The target is a major tail protein, possibly just one domain of it.

Target sequence: MKLSELMAGVTPSPDYEGIVTAGDMVLAVDFSGEATGPSDYIVADEGVTEQSGALEATTAESTYLRSGTRTTKTGTTRTFTVTGDRFAGDEFQDALLAHSIKYGTGQAVIRPYVYFNMLTGKGEQGSISIAVEDDHSGTAGENAGWSATLTSSGTPKEYTYSAS

Starting binder, a 78-residue minibinder: DEEEEEEEEEQYLRMMLRMRRRAYRAYREAQRLGFSDLSFEDAQRAIVSSSSDYRSQYLRLRALYLRLQQYIQQAQQQ

A model of the two together, with the target as the first chain:
Amino acid sequence: MKLSELMAGVTPSPDYEGIVTAGDMVLAVDFSGEATGPSDYIVADEGVTEQSGALEATTAESTYLRSGTRTTKTGTTRTFTVTGDRFAGDEFQDALLAHSIKYGTGQAVIRPYVYFNMLTGKGEQGSISIAVEDDHSGTAGENAGWSATLTSSGTPKEYTYSAS
Amino acid sequence: DEEEEEEEEEQYLRMMLRMRRRAYRAYREAQRLGFSDLSFEDAQRAIVSSSSDYRSQYLRLRALYLRLQQYIQQAQQQ
């Protein structure tokens, strides 16, 4: 499902105050790389059994001969882990599990993404490097599974959802 | 009052989006079974343009969902 289809007729409330659930967070990826608007982003939705997003600080240490060790935060990495049951024909899964994504390297597997609260319309945007960890695993009679790790490439920026 | 209305509206937003996802899944299954009466994008556009709130969108999406499920049941019996 495209982000524009999910959010059709939705006007987020930036001033929303209240509980946010995991189901209120939207993760969408632009597999084309054109990033012209919500119609280019595909939502991670169908068959997803687990979705997590971690923030990991990157640090540097300098040890000075006479003053000891100094630790400085040099960056932050966003990491999404997405796991689900395989539903053939789902737009997100078909794009994610494409041969060029599974076996591509470098820029070939870097894609724009958005991750935001659908109630407020606020979140982050940036680029992620796609690493497919598992595709079509399982035994006869069980659902085939898939999983991927999406790691930020560069520093994500603030995002506000707009229908345009 | 105003706080209760905001909480109710947000609950209908969540309900509406859950139903939209269900309707989309049913549409894809119906499409696989030969359904071609409408596109989901056109149906969504009609629902949005004719609805004044998320509750109305939810109810119309539920009607669409039930229509698609009926098609799937009929197609699977053939």

The site spans the target's N-terminal stretch, from Met1 to Asp24, and patches around Asp45, Glu91 and Leu119. The binder meets it mainly through its first helix. All structures and binding outcomes here come from computation, and none has been measured. Each mutant of the binder is made from, and compared with, the best design so far, called the working design.

## E10I

Binder Glu10, in helix 1, hydrogen-bonds to target Tyr16 and rests against it. Does E10I push predicted affinity up or down?

Prediction: Up. Ile10 gives up the hydrogen bond but touches both Tyr16 and Leu119 on the target, a hydrophobic pair that probably suits a nonpolar side chain better than a carboxylate. E10I is carried forward.

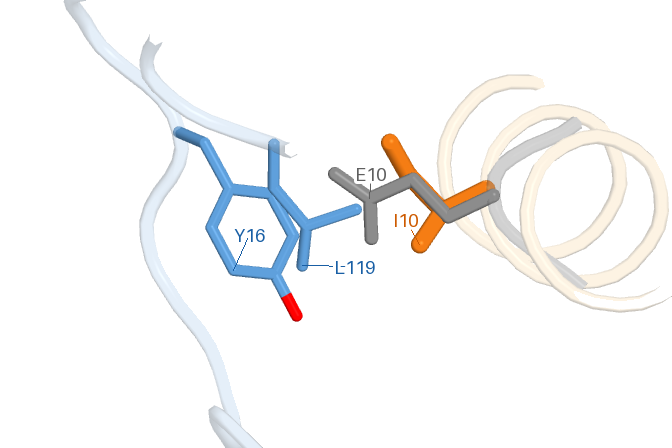
E10I beside target Tyr16 and Leu119, with the old side chain gray, the new one orange and target residues blue. Throughout, dashed lines are the polar contacts of just the one model drawn; only those that persist from model to model count as bonds in the text.

## R20F

Binder Arg20, in helix 1, lies against target Leu6 and Ala8 and hydrogen-bonds to their backbone. Is R20F a predicted upgrade over the working design?

Prediction: No, it is a large downgrade. Phe20 touches target Met1, Glu5 and Leu6, but its ring cannot donate hydrogen bonds, which likely explains the loss. Binder Leu17 and Arg21 also lose contact with Leu6.

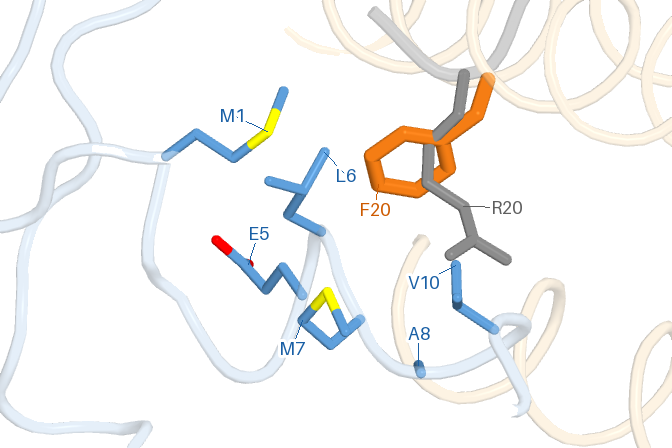
R20F among target Met1, Glu5, Leu6 and Ala8.

## R21H and Q44H

Binder Arg21 touches target Leu6 and forms a salt bridge with Asp45. Binder Gln44, in helix 2, hydrogen-bonds to the target's Glu5 backbone. Suppose R21H and Q44H are introduced. What happens to binding?

Prediction: It probably weakens sharply. His21 hydrogen-bonds to target Glu46 instead, while His44 only grazes Glu5 and Ala8. Shorter and mostly uncharged, histidine may be a poor partner for Asp45, but either mutation could be responsible.

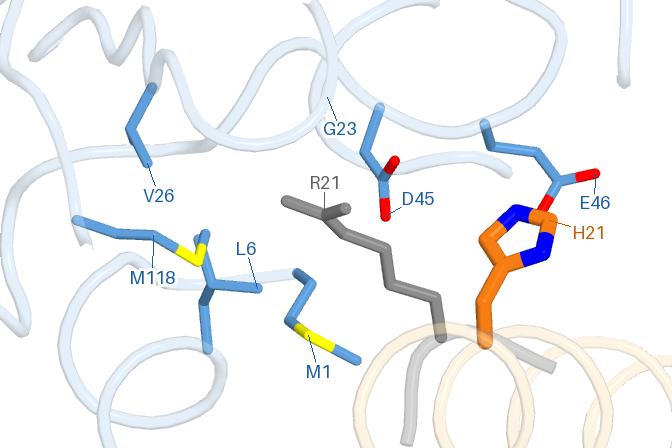
R21H near target Leu6, Asp45 and Glu46.

## E9R and Q57L

Binder Glu9, in helix 1, has no lasting target contact, and Gln57, in helix 3, brushes target Ala8 and Gly9. Is the E9R, Q57L mutant expected to bind more tightly than the working design?

Prediction: Yes, it binds more tightly. Arg9 skims target Thr11 and Ser13, and Leu57 skims Gly9. Elsewhere, binder Arg20 gains contact with target Met1, while Arg21 leaves Leu6 and Gln44 loses its hydrogen bond. These contacts do not clearly explain the gain. Both mutations are kept.

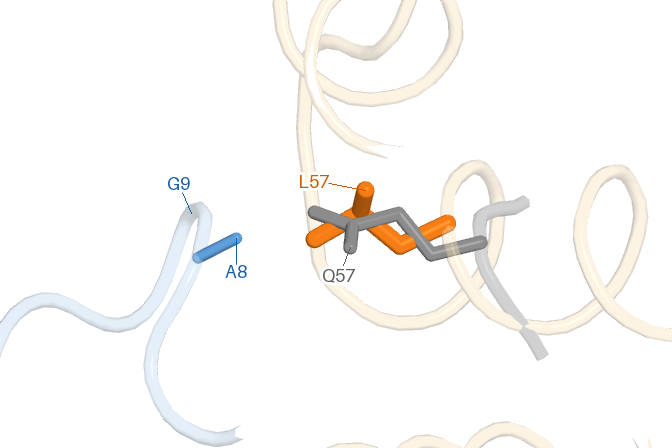
Q57L beside target Ala8 and Gly9.

## E2P and L17I

Binder Glu2, at the start of helix 1, makes no steady target contact, whereas Leu17 sits against target Leu6 and Met118. Report the expected outcome of E2P with L17I.

Prediction: Likely improved. Pro2 stays off the target, and Ile17 keeps the same partners. Isoleucine's branching may fit this hydrophobic patch better, or proline may suit the helix's first turn, but the contacts cannot settle it. Both join the working design.

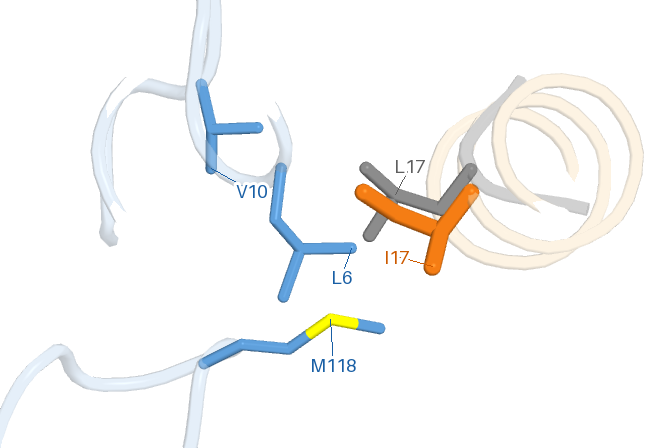
L17I among target Leu6, Val10 and Met118.

## L13M and R21M

Binder Leu13 nestles against target Val10 and Leu119, and Arg21 pairs with target Asp45. State whether L13M with R21M is predicted to be favourable or unfavourable for binding.

Prediction: Unfavourable. Met13 trades target Val10 for Met118. Met21 touches target Met1 and Asp45 but has no charge to form the salt bridge. That is a plausible cause, though the shift at position 13 may contribute.

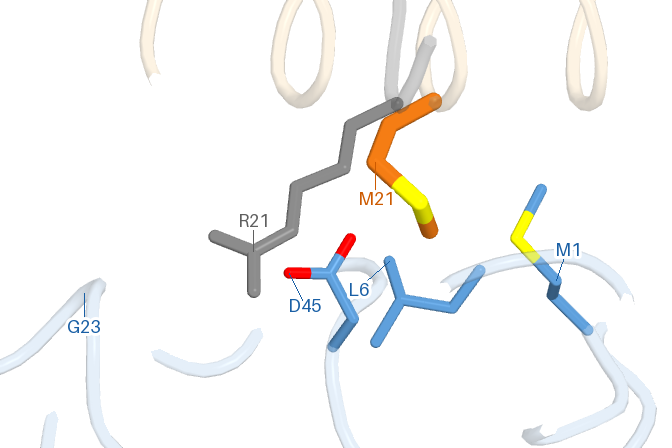
R21M near target Met1, Leu6 and Asp45.

## E3S

Binder Glu3, early in helix 1, has no regular partner on the target. In your view, does E3S raise or lower predicted affinity?

Prediction: Neither, it seems. Ser3 also stays clear of the target, which probably explains the lack of effect, although binder Glu41 picks up a contact with target Glu5. The mutation is not kept.

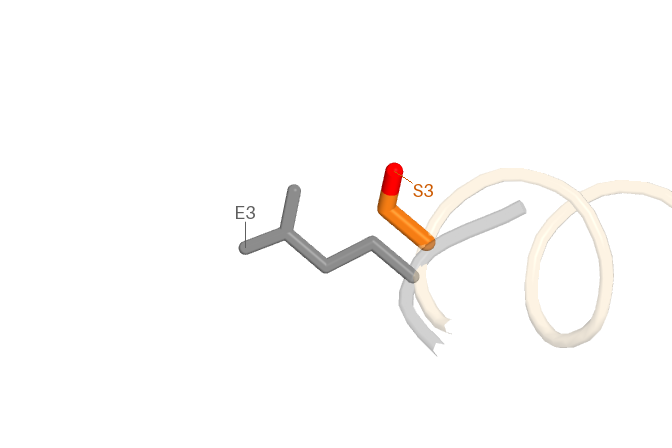
E3S, with no target residue close enough to draw.

## I10V and R25K

Binder Ile10 touches target Tyr16 and Leu119, and binder Arg25 forms a salt bridge with target Glu46. Is I10V with R25K a predicted upgrade?

Prediction: No, it is a sideways move. Val10 and Lys25 keep the same contacts, suggesting that a smaller hydrophobic residue and a different positive one can do these jobs. The working design stays as it is.

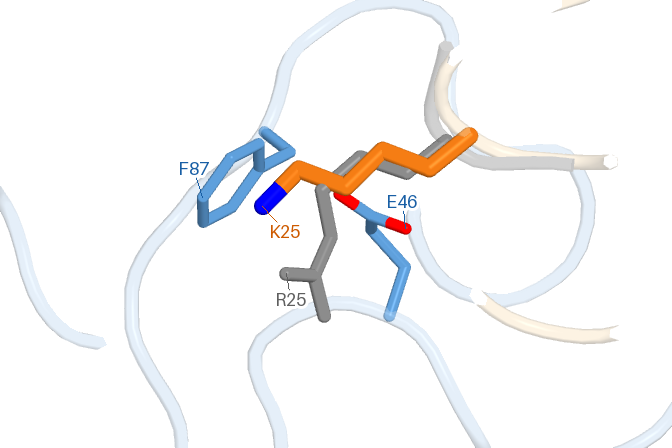
R25K near target Glu46 and Phe87.

## R20T and Q77S

Binder Arg20 now lies against target Met1, Leu6 and Ala8 and hydrogen-bonds to the backbone of Glu5, Leu6 and Ala8. Binder Gln77, late in helix 3, has no stable target contact. If R20T and Q77S are introduced, what happens to binding?

Prediction: It probably becomes much weaker. Thr20 touches only target Leu6 and seems too short to reach the backbone. New contacts from binder Gln44 to target Glu5 and Ala8 do not compensate. Ser77 remains off the target, making R20T the likelier cause.

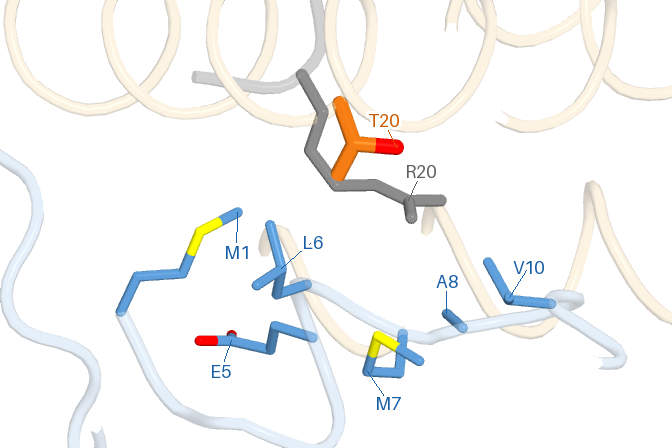
R20T among target Met1, Glu5, Leu6 and Ala8.

## R21M and L61K

Binder Arg21 holds its salt bridge to target Asp45, while Leu61, in helix 3, makes no consistent target contact. Is the R21M, L61K mutant expected to bind more tightly?

Prediction: No, binding is far weaker. The mutant finds no reliable placement on the target, so its contacts cannot be read. Losing the salt bridge may matter, and a charge at position 61 could also disturb the binder's own packing.

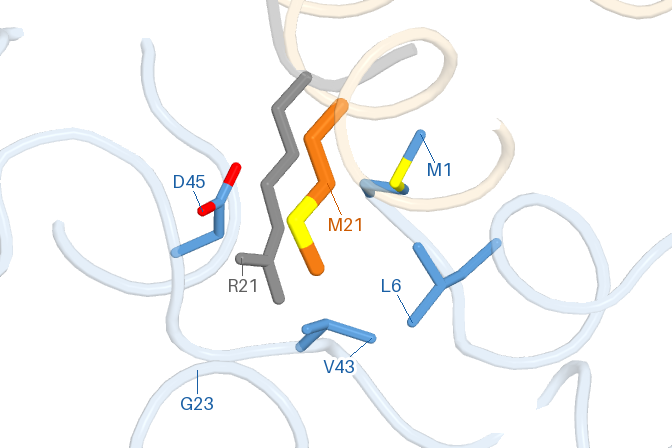
R21M with target Met1, Leu6 and Asp45.

## Q69M

Binder Gln69, in helix 3, does not steadily touch the target. What is the expected outcome of Q69M relative to the working design?

Prediction: Likely comparable. Met69 finds no partner either, so its greater hydrophobicity presumably has nothing to act on. It is not carried forward.

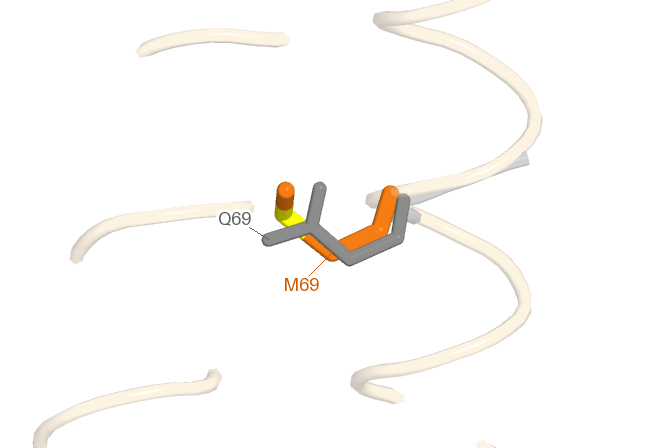
Q69M, with no target residue within drawing range.

## Y24R

Binder Tyr24, in helix 1, leans on target Met1. State whether Y24R should be favourable or unfavourable for predicted binding.

Prediction: Unfavourable. Arg24 still touches Met1 and adds salt bridges to target Glu5 and Glu91. However, binder Arg20 loses its hydrogen bond to the Glu5 backbone, and binder Arg28 swaps the target's Gly89 backbone for a salt bridge with Asp90. The ring may cover Met1 better, and exposed salt bridges often gain little because they compete with water.

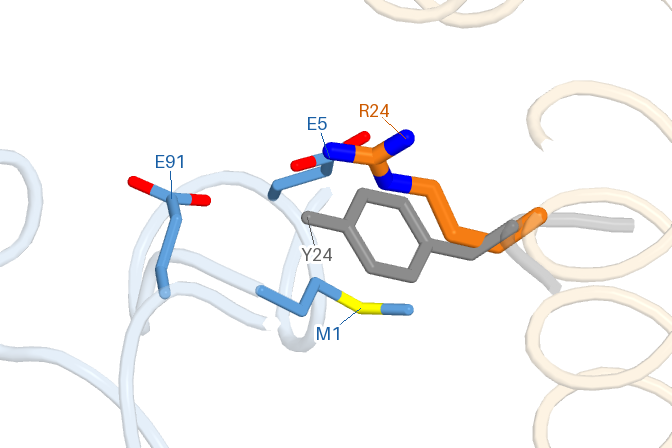
Y24R beside target Met1, Glu5 and Glu91.

## L13M and R20T

Binder Leu13 contacts target Val10 and Leu119, and Arg20 grips the target backbone at Glu5, Leu6 and Ala8. Would you expect L13M with R20T to move affinity up or down?

Prediction: Down. Met13 keeps leucine's partners, and binder Met16 and Ile17 gain contact with target Val10, but Thr20 only brushes target Met1, Glu5 and Leu6. The missing backbone hydrogen bonds are the likely cost. The extra packing may explain why the drop is smaller than for R20T with Q77S.

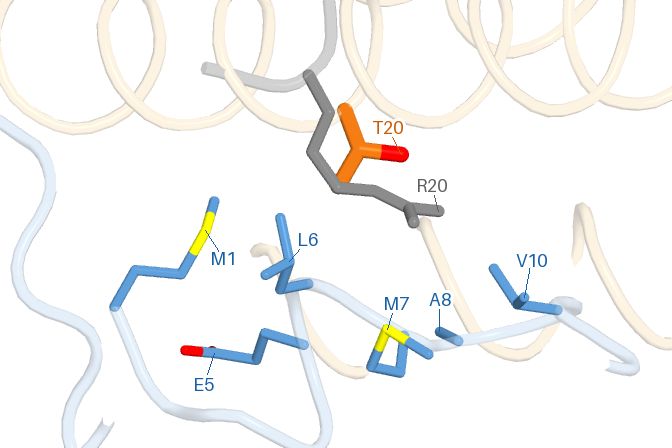
R20T near target Met1, Glu5, Leu6 and Ala8.

## E41Q

Binder Glu41, in helix 2, shares a backbone hydrogen bond with target Glu5, and their negative charges lie close together. Is E41Q an upgrade for predicted binding?

Prediction: No, it is a sideways move. Gln41 keeps the hydrogen bond and settles against Glu5 without the like charge, so the repulsion was probably minor. Glu41 stays.

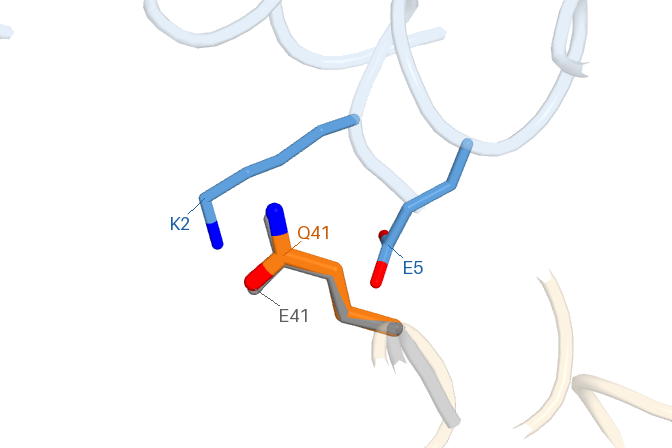
E41Q near target Lys2 and Glu5.

## R14N

Binder Arg14, in helix 1, hydrogen-bonds to the target's Ile19 backbone and forms a salt bridge with Asp24. Suppose R14N is introduced. How does binding respond?

Prediction: It probably weakens. Asn14 makes only glancing contact with target Asp24 and Leu119. It appears to lack both the reach and the charge to replace arginine.

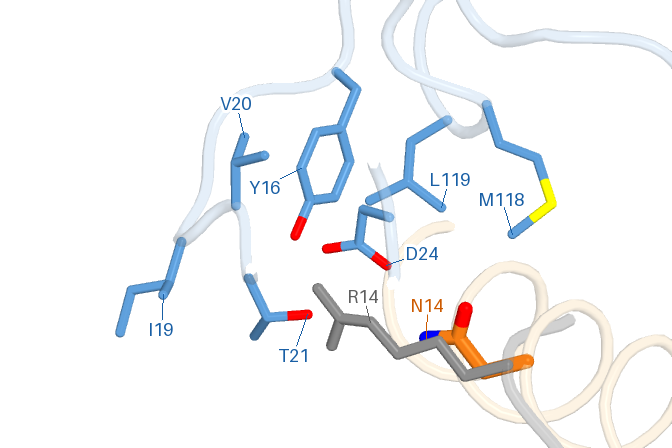
R14N among target Ile19, Asp24 and Leu119.

## R20T and R21M

Binder Arg20 hydrogen-bonds to the target's N-terminal backbone, and neighbouring Arg21 pairs with target Asp45. Is the R20T, R21M mutant predicted to bind more tightly than the working design?

Prediction: No, binding is much weaker. No dependable bound arrangement emerges. Removing adjacent polar anchors plausibly leaves the middle of helix 1 poorly held, though their shares cannot be separated.

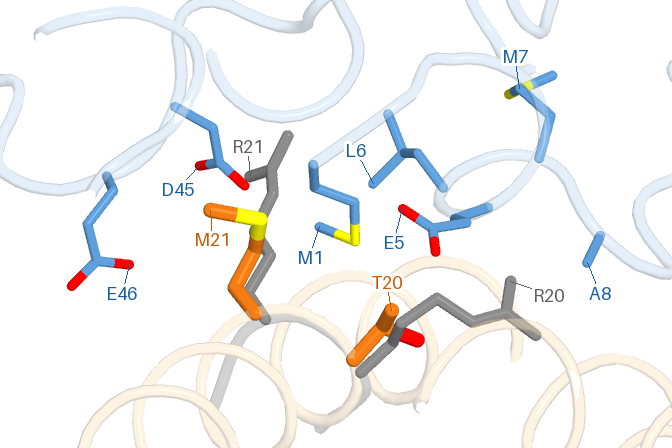
R20T and R21M laid onto the working design's pose, near target Glu5, Leu6, Ala8 and Asp45.

## R20Y

Binder Arg20 combines packing against target Met1, Leu6 and Ala8 with hydrogen bonds to the nearby backbone. Report the expected binding outcome of R20Y.

Prediction: Likely impaired, and badly. Tyr20 touches target Leu6 and hydrogen-bonds to the Glu5 backbone, but the bonds to Leu6 and Ala8 are gone. A hydroxyl on a rigid ring apparently cannot replace arginine's flexible chain and broad, hydrogen-donating tip.

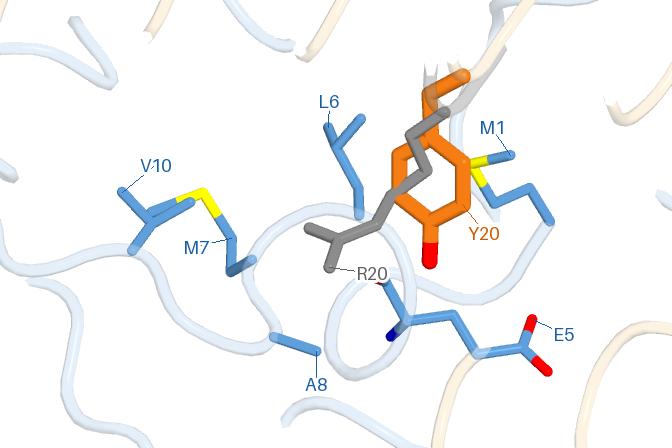
R20Y among target Met1, Glu5, Leu6 and Ala8.

## The resulting design

The best design overall carries E2P, E9R, E10I, L17I and Q57L. It is predicted to bind far better than the starting binder, with a confidently modelled interface in which binder Arg9 hydrogen-bonds to target Ser13.

Final sequence: DPEEEEEERIQYLRMMIRMRRRAYRAYREAQRLGFSDLSFEDAQRAIVSSSSDYRSLYLRLRALYLRLQQYIQQAQQQ

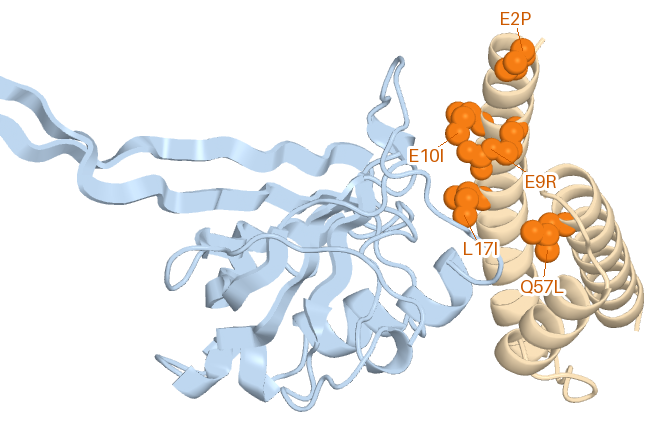
The whole final complex, with the target pale blue, the binder pale orange and side chains that differ from the start as orange spheres.

## What this target wants

The predictions favour a first helix that combines hydrophobic packing with long, positive side chains. On the nonpolar side, they favour isoleucine, or apparently valine, at binder position 10 against target Tyr16 and Leu119. Binder Leu13 covers target Val10 and Leu119, Ile17 covers Leu6 and Met118, and Tyr24 covers Met1.

The clearest polar preference is binder Arg20, which reaches the target backbone at Glu5, Leu6 and Ala8. Binder Arg14 is favoured for target Ile19 and Asp24. Binder Arg21 also seems worth keeping opposite target Asp45, although it is never mutated alone, while position 25 appears to accept arginine or lysine opposite target Glu46.

The predictions argue against aromatic or short residues at binder position 20, a short neutral one at 14, glutamate at 10, and trading Tyr24 for extra salt bridges. The mutations tried at positions 3, 41 and 69 offer no predicted gain.